A tyrosine on a loop of Helicobacter pylori beta-lactamase stands out in a binding site otherwise built mostly from helices. It hydrogen-bonds to the backbone of the starting design, a 91-residue minibinder. All structures and outcomes here are computed, not measured, with each mutation judged by how a structure prediction model rates the interface.

Target sequence: MAEPTPEELVLLGIKSYEKQDFSKAKGYFEKACDLNNGGGCSNLGVLYQNGEGVEKNLIKAAYLYSRACELKGSDGCGALGVLYYNGDGVKQDSKKAVALFEKACKLGYKKACEMLKELR

Starting binder: NGLSGSEREEEEQEEKDRQLRDALGFLALLALIFGLTPQQFRVVVRRARKKIDAGELVDEDVAEREAKKVLELTPEELEAEDEEELAEAAQ

In silico complex, binder last:
Amino acid sequence: MAEPTPEELVLLGIKSYEKQDFSKAKGYFEKACDLNNGGGCSNLGVLYQNGEGVEKNLIKAAYLYSRACELKGSDGCGALGVLYYNGDGVKQDSKKAVALFEKACKLGYKKACEMLKELR
Amino acid sequence: NGLSGSEREEEEQEEKDRQLRDALGFLALLALIFGLTPQQFRVVVRRARKKIDAGELVDEDVAEREAKKVLELTPEELEAEDEEELAEAAQ
């Protein structure tokens, strides 16, 4: 029997999330993140940001977005950038936010490039 | 193309699944930027999936437009969409 790929695990997580089955969503995103899938890590971060299926924890969300960013997930870099810009779960730091938006932009996330133009 | 009907359906679903994964990345960042509540985020994700299932392209601009529309929904409208989705999932 074929095991789900990390990409398939992310999809199972998203579908569970839409049905508000946060326990399943968490489990699928955790498995994908453990397999070094950036989307799995960033989506698990969303669950902690929102307190869905877990107690809300912006510090853990920032850690998971950092992992996603290290895994070349442009959305993880952008999300961590926003947390630093606002000081949500991390000490506010606009210089770190700009650096993270620059990284997300270079990874192909067009919205991050637009945000950089507005911040500079 | 030379694909059987069953293989064609699988390939179409795989493309829709890939689009959903990409769209979720856009929506997750937009949720942080616009300060979407968890309920608002679930609704915009669901709307994006339905658009993709219908064959619509959901890019960054479409995702932003949908997020802005969801920001305008009342709590009652948001709850009605959650109830609709839960009823559909139960079938």

Each variant is made from the best design so far and ranked against it.

## Phenylalanine at 32

Leu32, on the binder's first helix, rests against the target's Gln49, Ala79 and Val82. What does phenylalanine in place of Leu32 do?

Result: Predicted affinity is lower. The model cannot place this binder with confidence, perhaps because the rigid ring is too bulky for the spot.

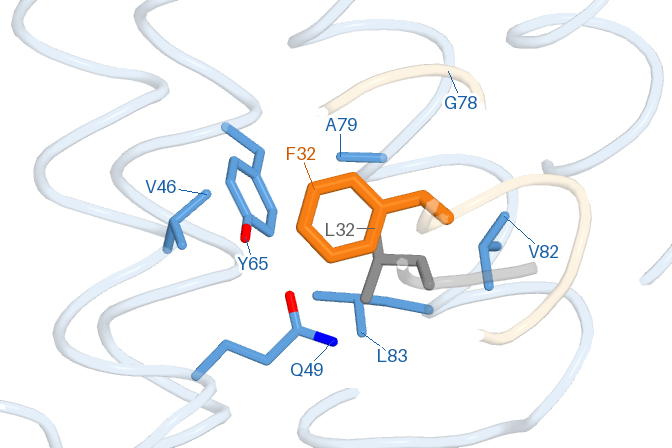
Phenylalanine (orange) in place of Leu32 (gray), with target residues including Gln49, Ala79 and Val82 in blue. In every panel, a dashed line is a polar contact in that particular model; the text follows the consensus of the predictions, so the two can differ.

## Serine at 32

How does small, polar serine in place of Leu32 fare against the same target residues?

Result: This is also a poorer predicted binder, with no reliable placement. Serine probably gives up the nonpolar surface that leucine buries.

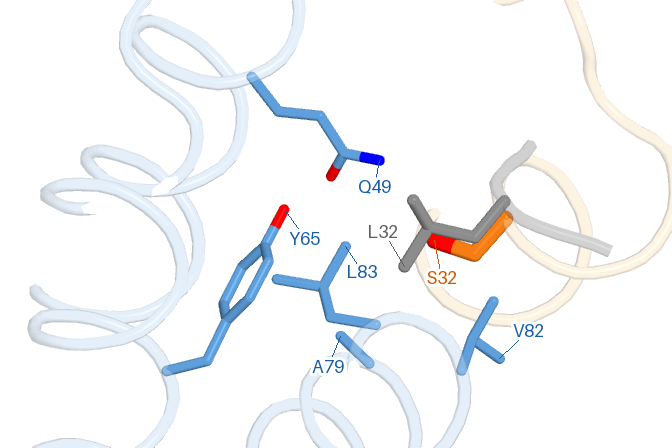
Serine in place of Leu32, with the target's Gln49, Ala79 and Val82.

## Serine at 74

Thr74 sits in a binder loop, making no lasting contact with the target. Does serine in place of Thr74 matter?

Result: Predicted affinity is about the same. Serine makes no steady contact either, so the missing methyl group probably matters little.

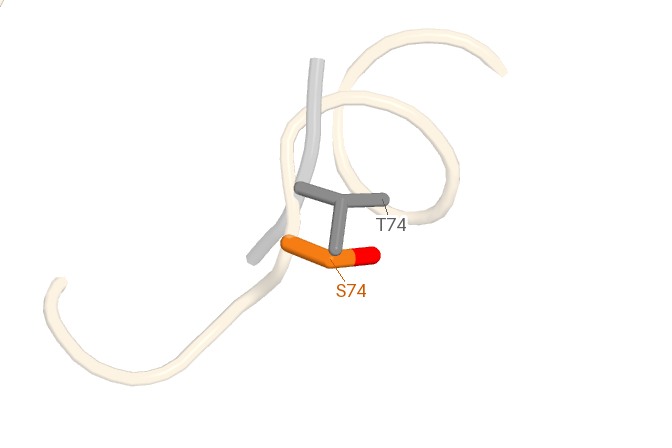
Serine in place of Thr74, with no target residue near enough to show.

## Arginine at 38

Pro38, on the binder's second helix, lies against the target's Asn50 and Glu52. What happens with arginine in place of Pro38?

Result: The predicted effect is negative, and the modelled complex becomes uncertain. Arginine could in principle pair with Glu52, but proline's compact, rigid ring may fit better.

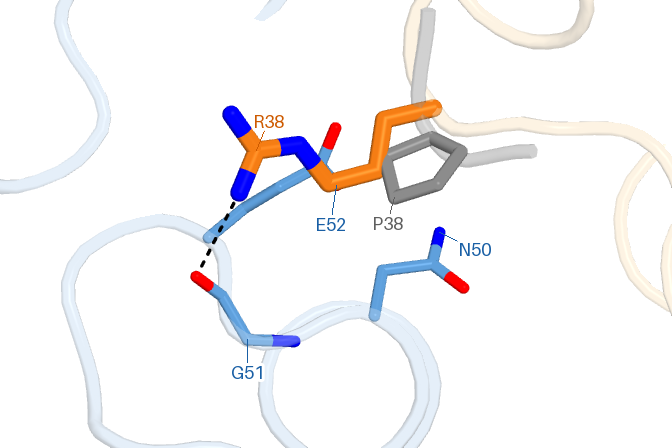
Arginine in place of Pro38, with the target's Asn50, Gly51 and Glu52.

## Phenylalanine at 86

Leu86, on the binder's fourth helix, grazes the target's Lys19 and Gln20. What about phenylalanine in place of Leu86?

Result: The predicted effect is neutral. The ring settles against Gln20, while binder Arg21 leaves target Leu11 and binder Glu85 moves away from target Glu18. These shifts may cancel.

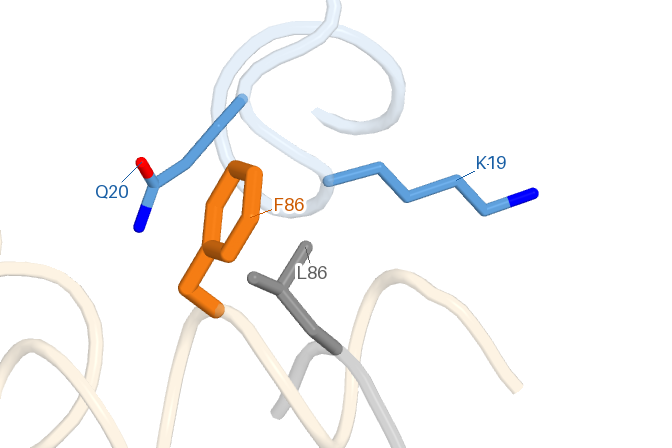
Phenylalanine in place of Leu86, with the target's Lys19 and Gln20.

## Glutamate at 61

Asp61, on the binder's third helix, only brushes the target's Lys110. What comes of glutamate in place of Asp61?

Result: Predicted affinity hardly moves. The longer side chain keeps the charge but finds no steady partner.

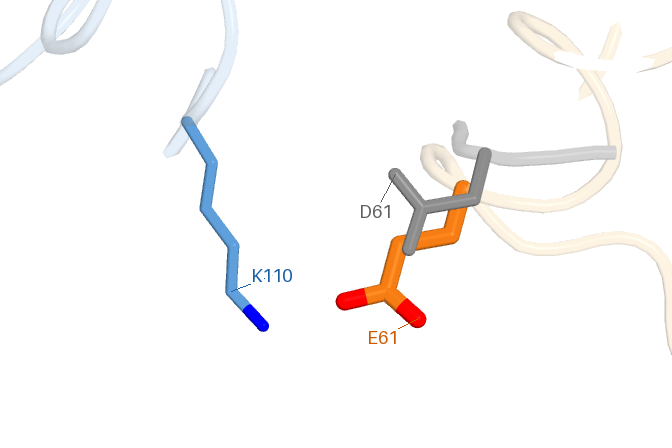
Glutamate in place of Asp61, with the target's Lys110.

## Methionine at 13

Gln13, on the binder's first helix, has no consistent target contact. Does methionine in place of Gln13 make a difference?

Result: By the model, this variant is about as likely to bind. Methionine does not engage the target either, and binder Ile33 loses touch with target Lys111 at no evident cost.

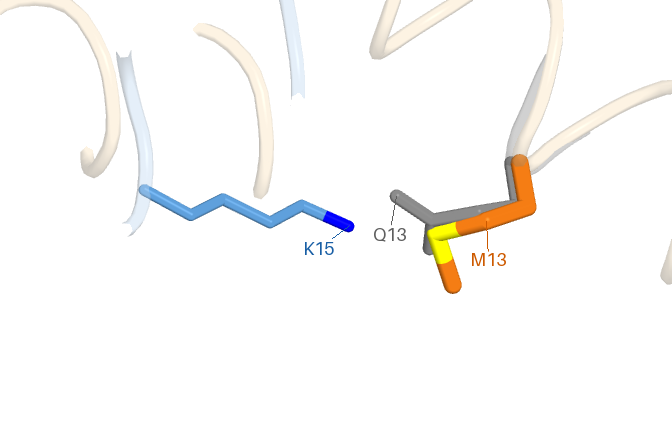
Methionine in place of Gln13, with the target's Lys15.

## Leucine at 45

Val45, on the binder's second helix, leans on the target's Glu18. How does leucine in place of Val45 compare?

Result: Predicted affinity is higher, and the mutation is carried forward. Leucine reaches the target's Tyr17 as well as Glu18. Elsewhere, binder Leu29 picks up target Val82 and Lys111, and binder Leu32 picks up target Leu83. Extending a nonpolar side chain to the tyrosine may seat the whole binder more snugly.

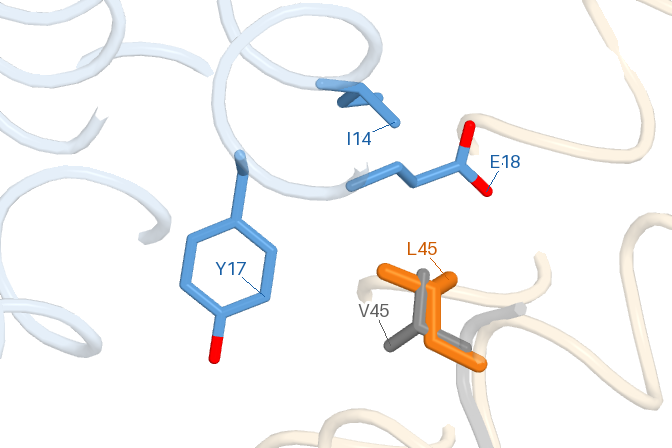
Leucine in place of Val45, with the target's Ile14, Tyr17 and Glu18.

## Valine at 29

Leu29, on the binder's first helix, now touches the target's Gly78, Val82, Tyr109 and Lys111. What does valine in place of Leu29 bring?

Result: This better predicted binder becomes the best design so far. Valine keeps Gly78 and Tyr109 and trades the others for the target's Asp75 and Ala79. Binder Arg21 gains a salt bridge to target Glu7, though binder Phe26 loses its backbone hydrogen bond to Tyr109. A shorter side chain probably fits more easily against the target's helix.

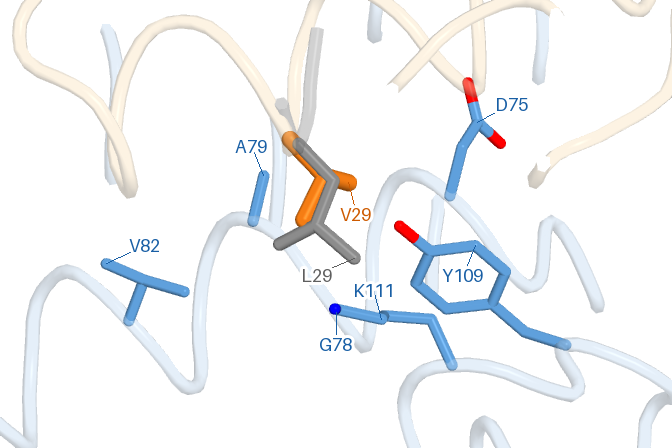
Valine in place of Leu29, with the target's Asp75, Gly78, Ala79 and Tyr109.

## Phenylalanine at 24

Leu24, also on the binder's first helix, meets the target's Ile14 and Asn43. What happens with phenylalanine in place of Leu24?

Result: The predicted effect is positive, so the mutation stays. The ring keeps those contacts and adds the target's Tyr17 and Val46, apparently filling nonpolar space that leucine leaves open. Binder Arg21 still touches target Glu7, but without the salt bridge.

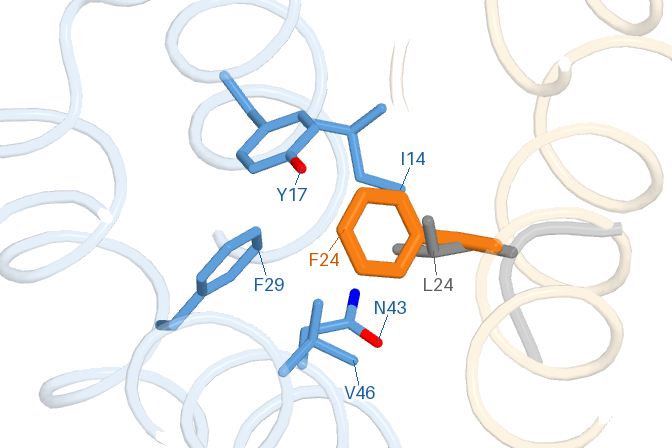
Phenylalanine in place of Leu24, with the target's Ile14, Tyr17, Asn43 and Val46.

## Glycine at 85

Glu85, on the binder's fourth helix, lies near the target's Glu18, which is also negatively charged. How does glycine in place of Glu85 fare?

Result: The variant is more likely to bind, by the model, and is the new best design so far. Glycine makes no steady contact, but binder Leu86 now rests on target Lys19, and binder Ala89 on target Glu18. Relief of charge repulsion is the likely reason.

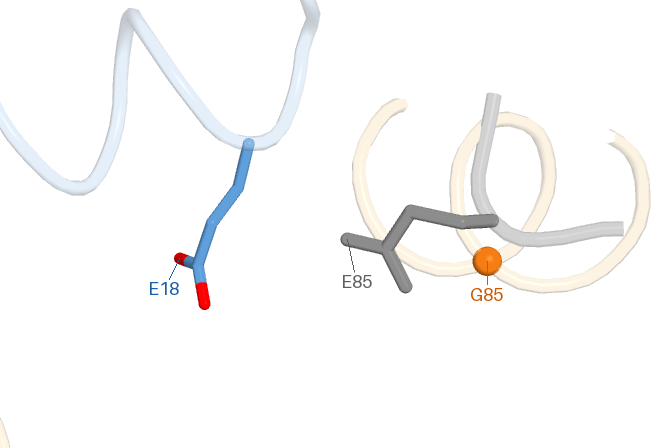
Glycine in place of Glu85, with the target's Glu18.

## Tyrosine at 33

Ile33, on the binder's first helix, sits against the target's Lys111 and Met115. What does tyrosine in place of Ile33 do?

Result: Predicted affinity is essentially unchanged, so isoleucine stays. Tyrosine keeps those contacts and hydrogen-bonds to the target's Glu118, which may merely replace a bond to water.

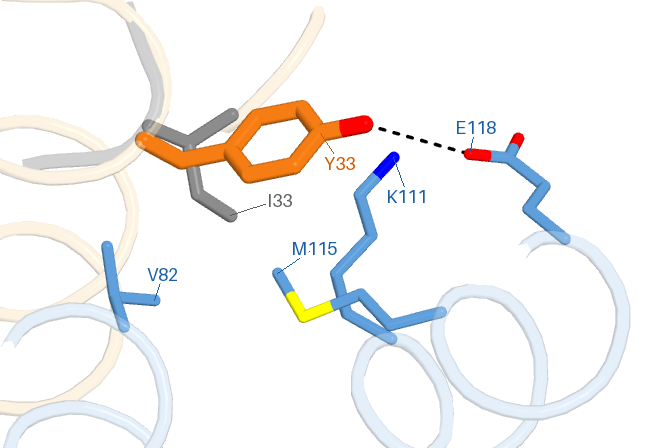
Tyrosine in place of Ile33, with the target's Lys111, Met115 and Glu118.

## Valine at 33

What about the smaller valine in place of Ile33, beside the same lysine and methionine?

Result: The model rates it a comparable binder. Valine only skims the target's Val82 and Met115, suggesting that close packing here contributes little.

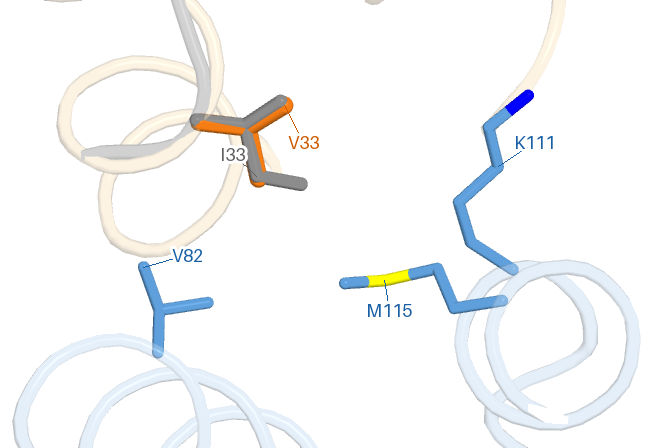
Valine in place of Ile33, with the target's Val82, Lys111 and Met115.

## Leucine at 49

Arg49, on the binder's second helix, forms a salt bridge with the target's Glu18. How does leucine in place of Arg49 compare?

Result: Predicted affinity is lower, and arginine stays. Leucine touches Glu18, and binder Leu20 gains target Leu11, but nonpolar contact apparently cannot replace the charge pair.

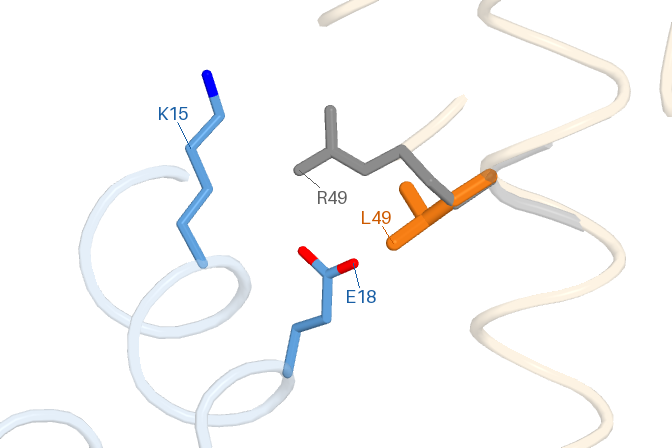
Leucine in place of Arg49, with the target's Lys15 and Glu18.

## Methionine at 33

Back where the binder meets the target's Lys111 and Met115, what comes of flexible methionine in place of Ile33?

Result: The predicted effect is neutral. Methionine keeps those contacts and adds the target's Val82, another hint that this position tolerates varied shapes.

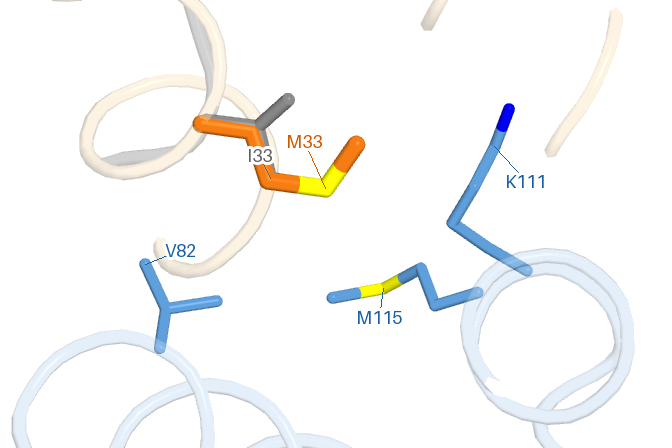
Methionine in place of Ile33, with the target's Val82, Lys111 and Met115.

## Glycine at 29

The binder's Val29 nestles against the target's Asp75, Gly78, Ala79 and Tyr109. What happens with glycine in place of Val29?

Result: Predicted affinity holds about level, and valine stays. Glycine only grazes Ala79 and Tyr109, while binder Arg21 gains target Ile14 and binder Ile33 gains target Val82. Valine's advantage over leucine may therefore come more from shedding bulk than from its own contacts.

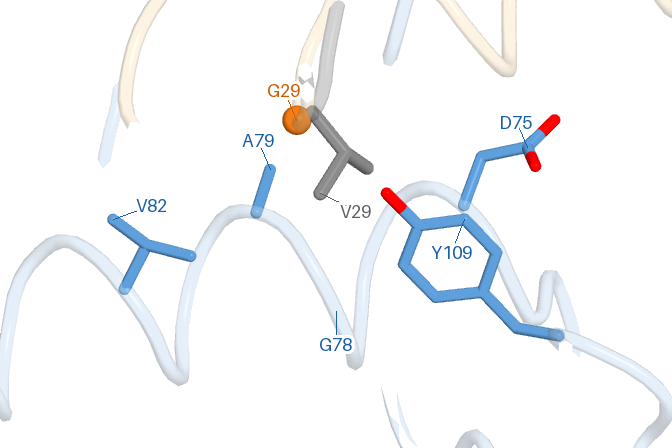
Glycine in place of Val29, with the target's Asp75, Gly78, Ala79 and Tyr109.

## Histidine at 31

Ala31, on the binder's first helix, lightly touches the target's Gln49. Does histidine in place of Ala31 change anything?

Result: By the model, binding is about as likely, and alanine stays. Histidine meets the target's Val46 and hydrogen-bonds to its Asn50, so the contacts do not explain the flat outcome.

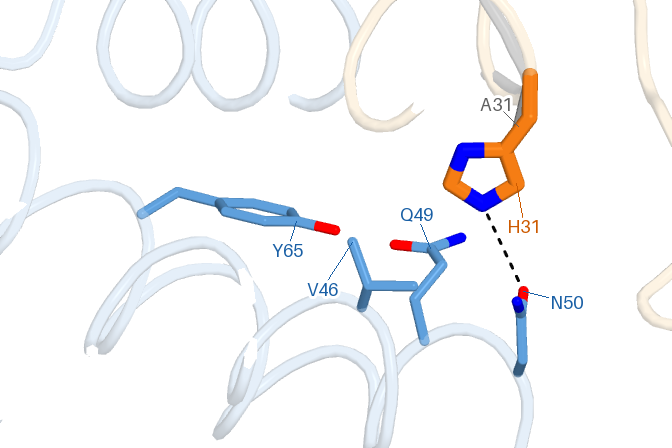
Histidine in place of Ala31, with the target's Val46, Gln49 and Asn50.

## What this target wants

The best design overall has phenylalanine in place of Leu24, valine in place of Leu29, leucine in place of Val45 and glycine in place of Glu85. It is a far better predicted binder than the start, with a confidently modelled interface.

Final binder: NGLSGSEREEEEQEEKDRQLRDAFGFLAVLALIFGLTPQQFRVVLRRARKKIDAGELVDEDVAEREAKKVLELTPEELEAEDEEGLAEAAQ

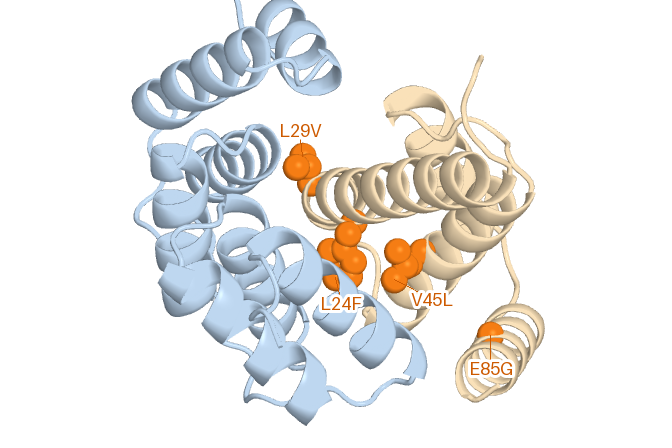
The final complex, with the target in pale blue, the binder in pale orange and the mutated side chains as orange spheres.

The predictions favor a nonpolar face across the binder's first two helices. Aromatic Phe24 and Phe41 join Leu45 around the target's Tyr17. Binder position 29 does best with a small residue opposite the target's Gly78 and Ala79, while position 32 prefers leucine to phenylalanine or serine. Position 33 is forgiving, accepting isoleucine, valine, methionine or tyrosine.

Around that face, the predictions favor complementary charge. The target's Glu18 is best met by arginine at binder position 49, with no acid at 85. Binder Arg42 and Glu64 also form modelled salt bridges, to target Glu52 and Lys111 respectively, though no variant tests them. The changes to avoid, by the model, are arginine in place of Pro38, a much larger or smaller residue at 32, leucine's bulk at 29, and loss of the positive charge at 49.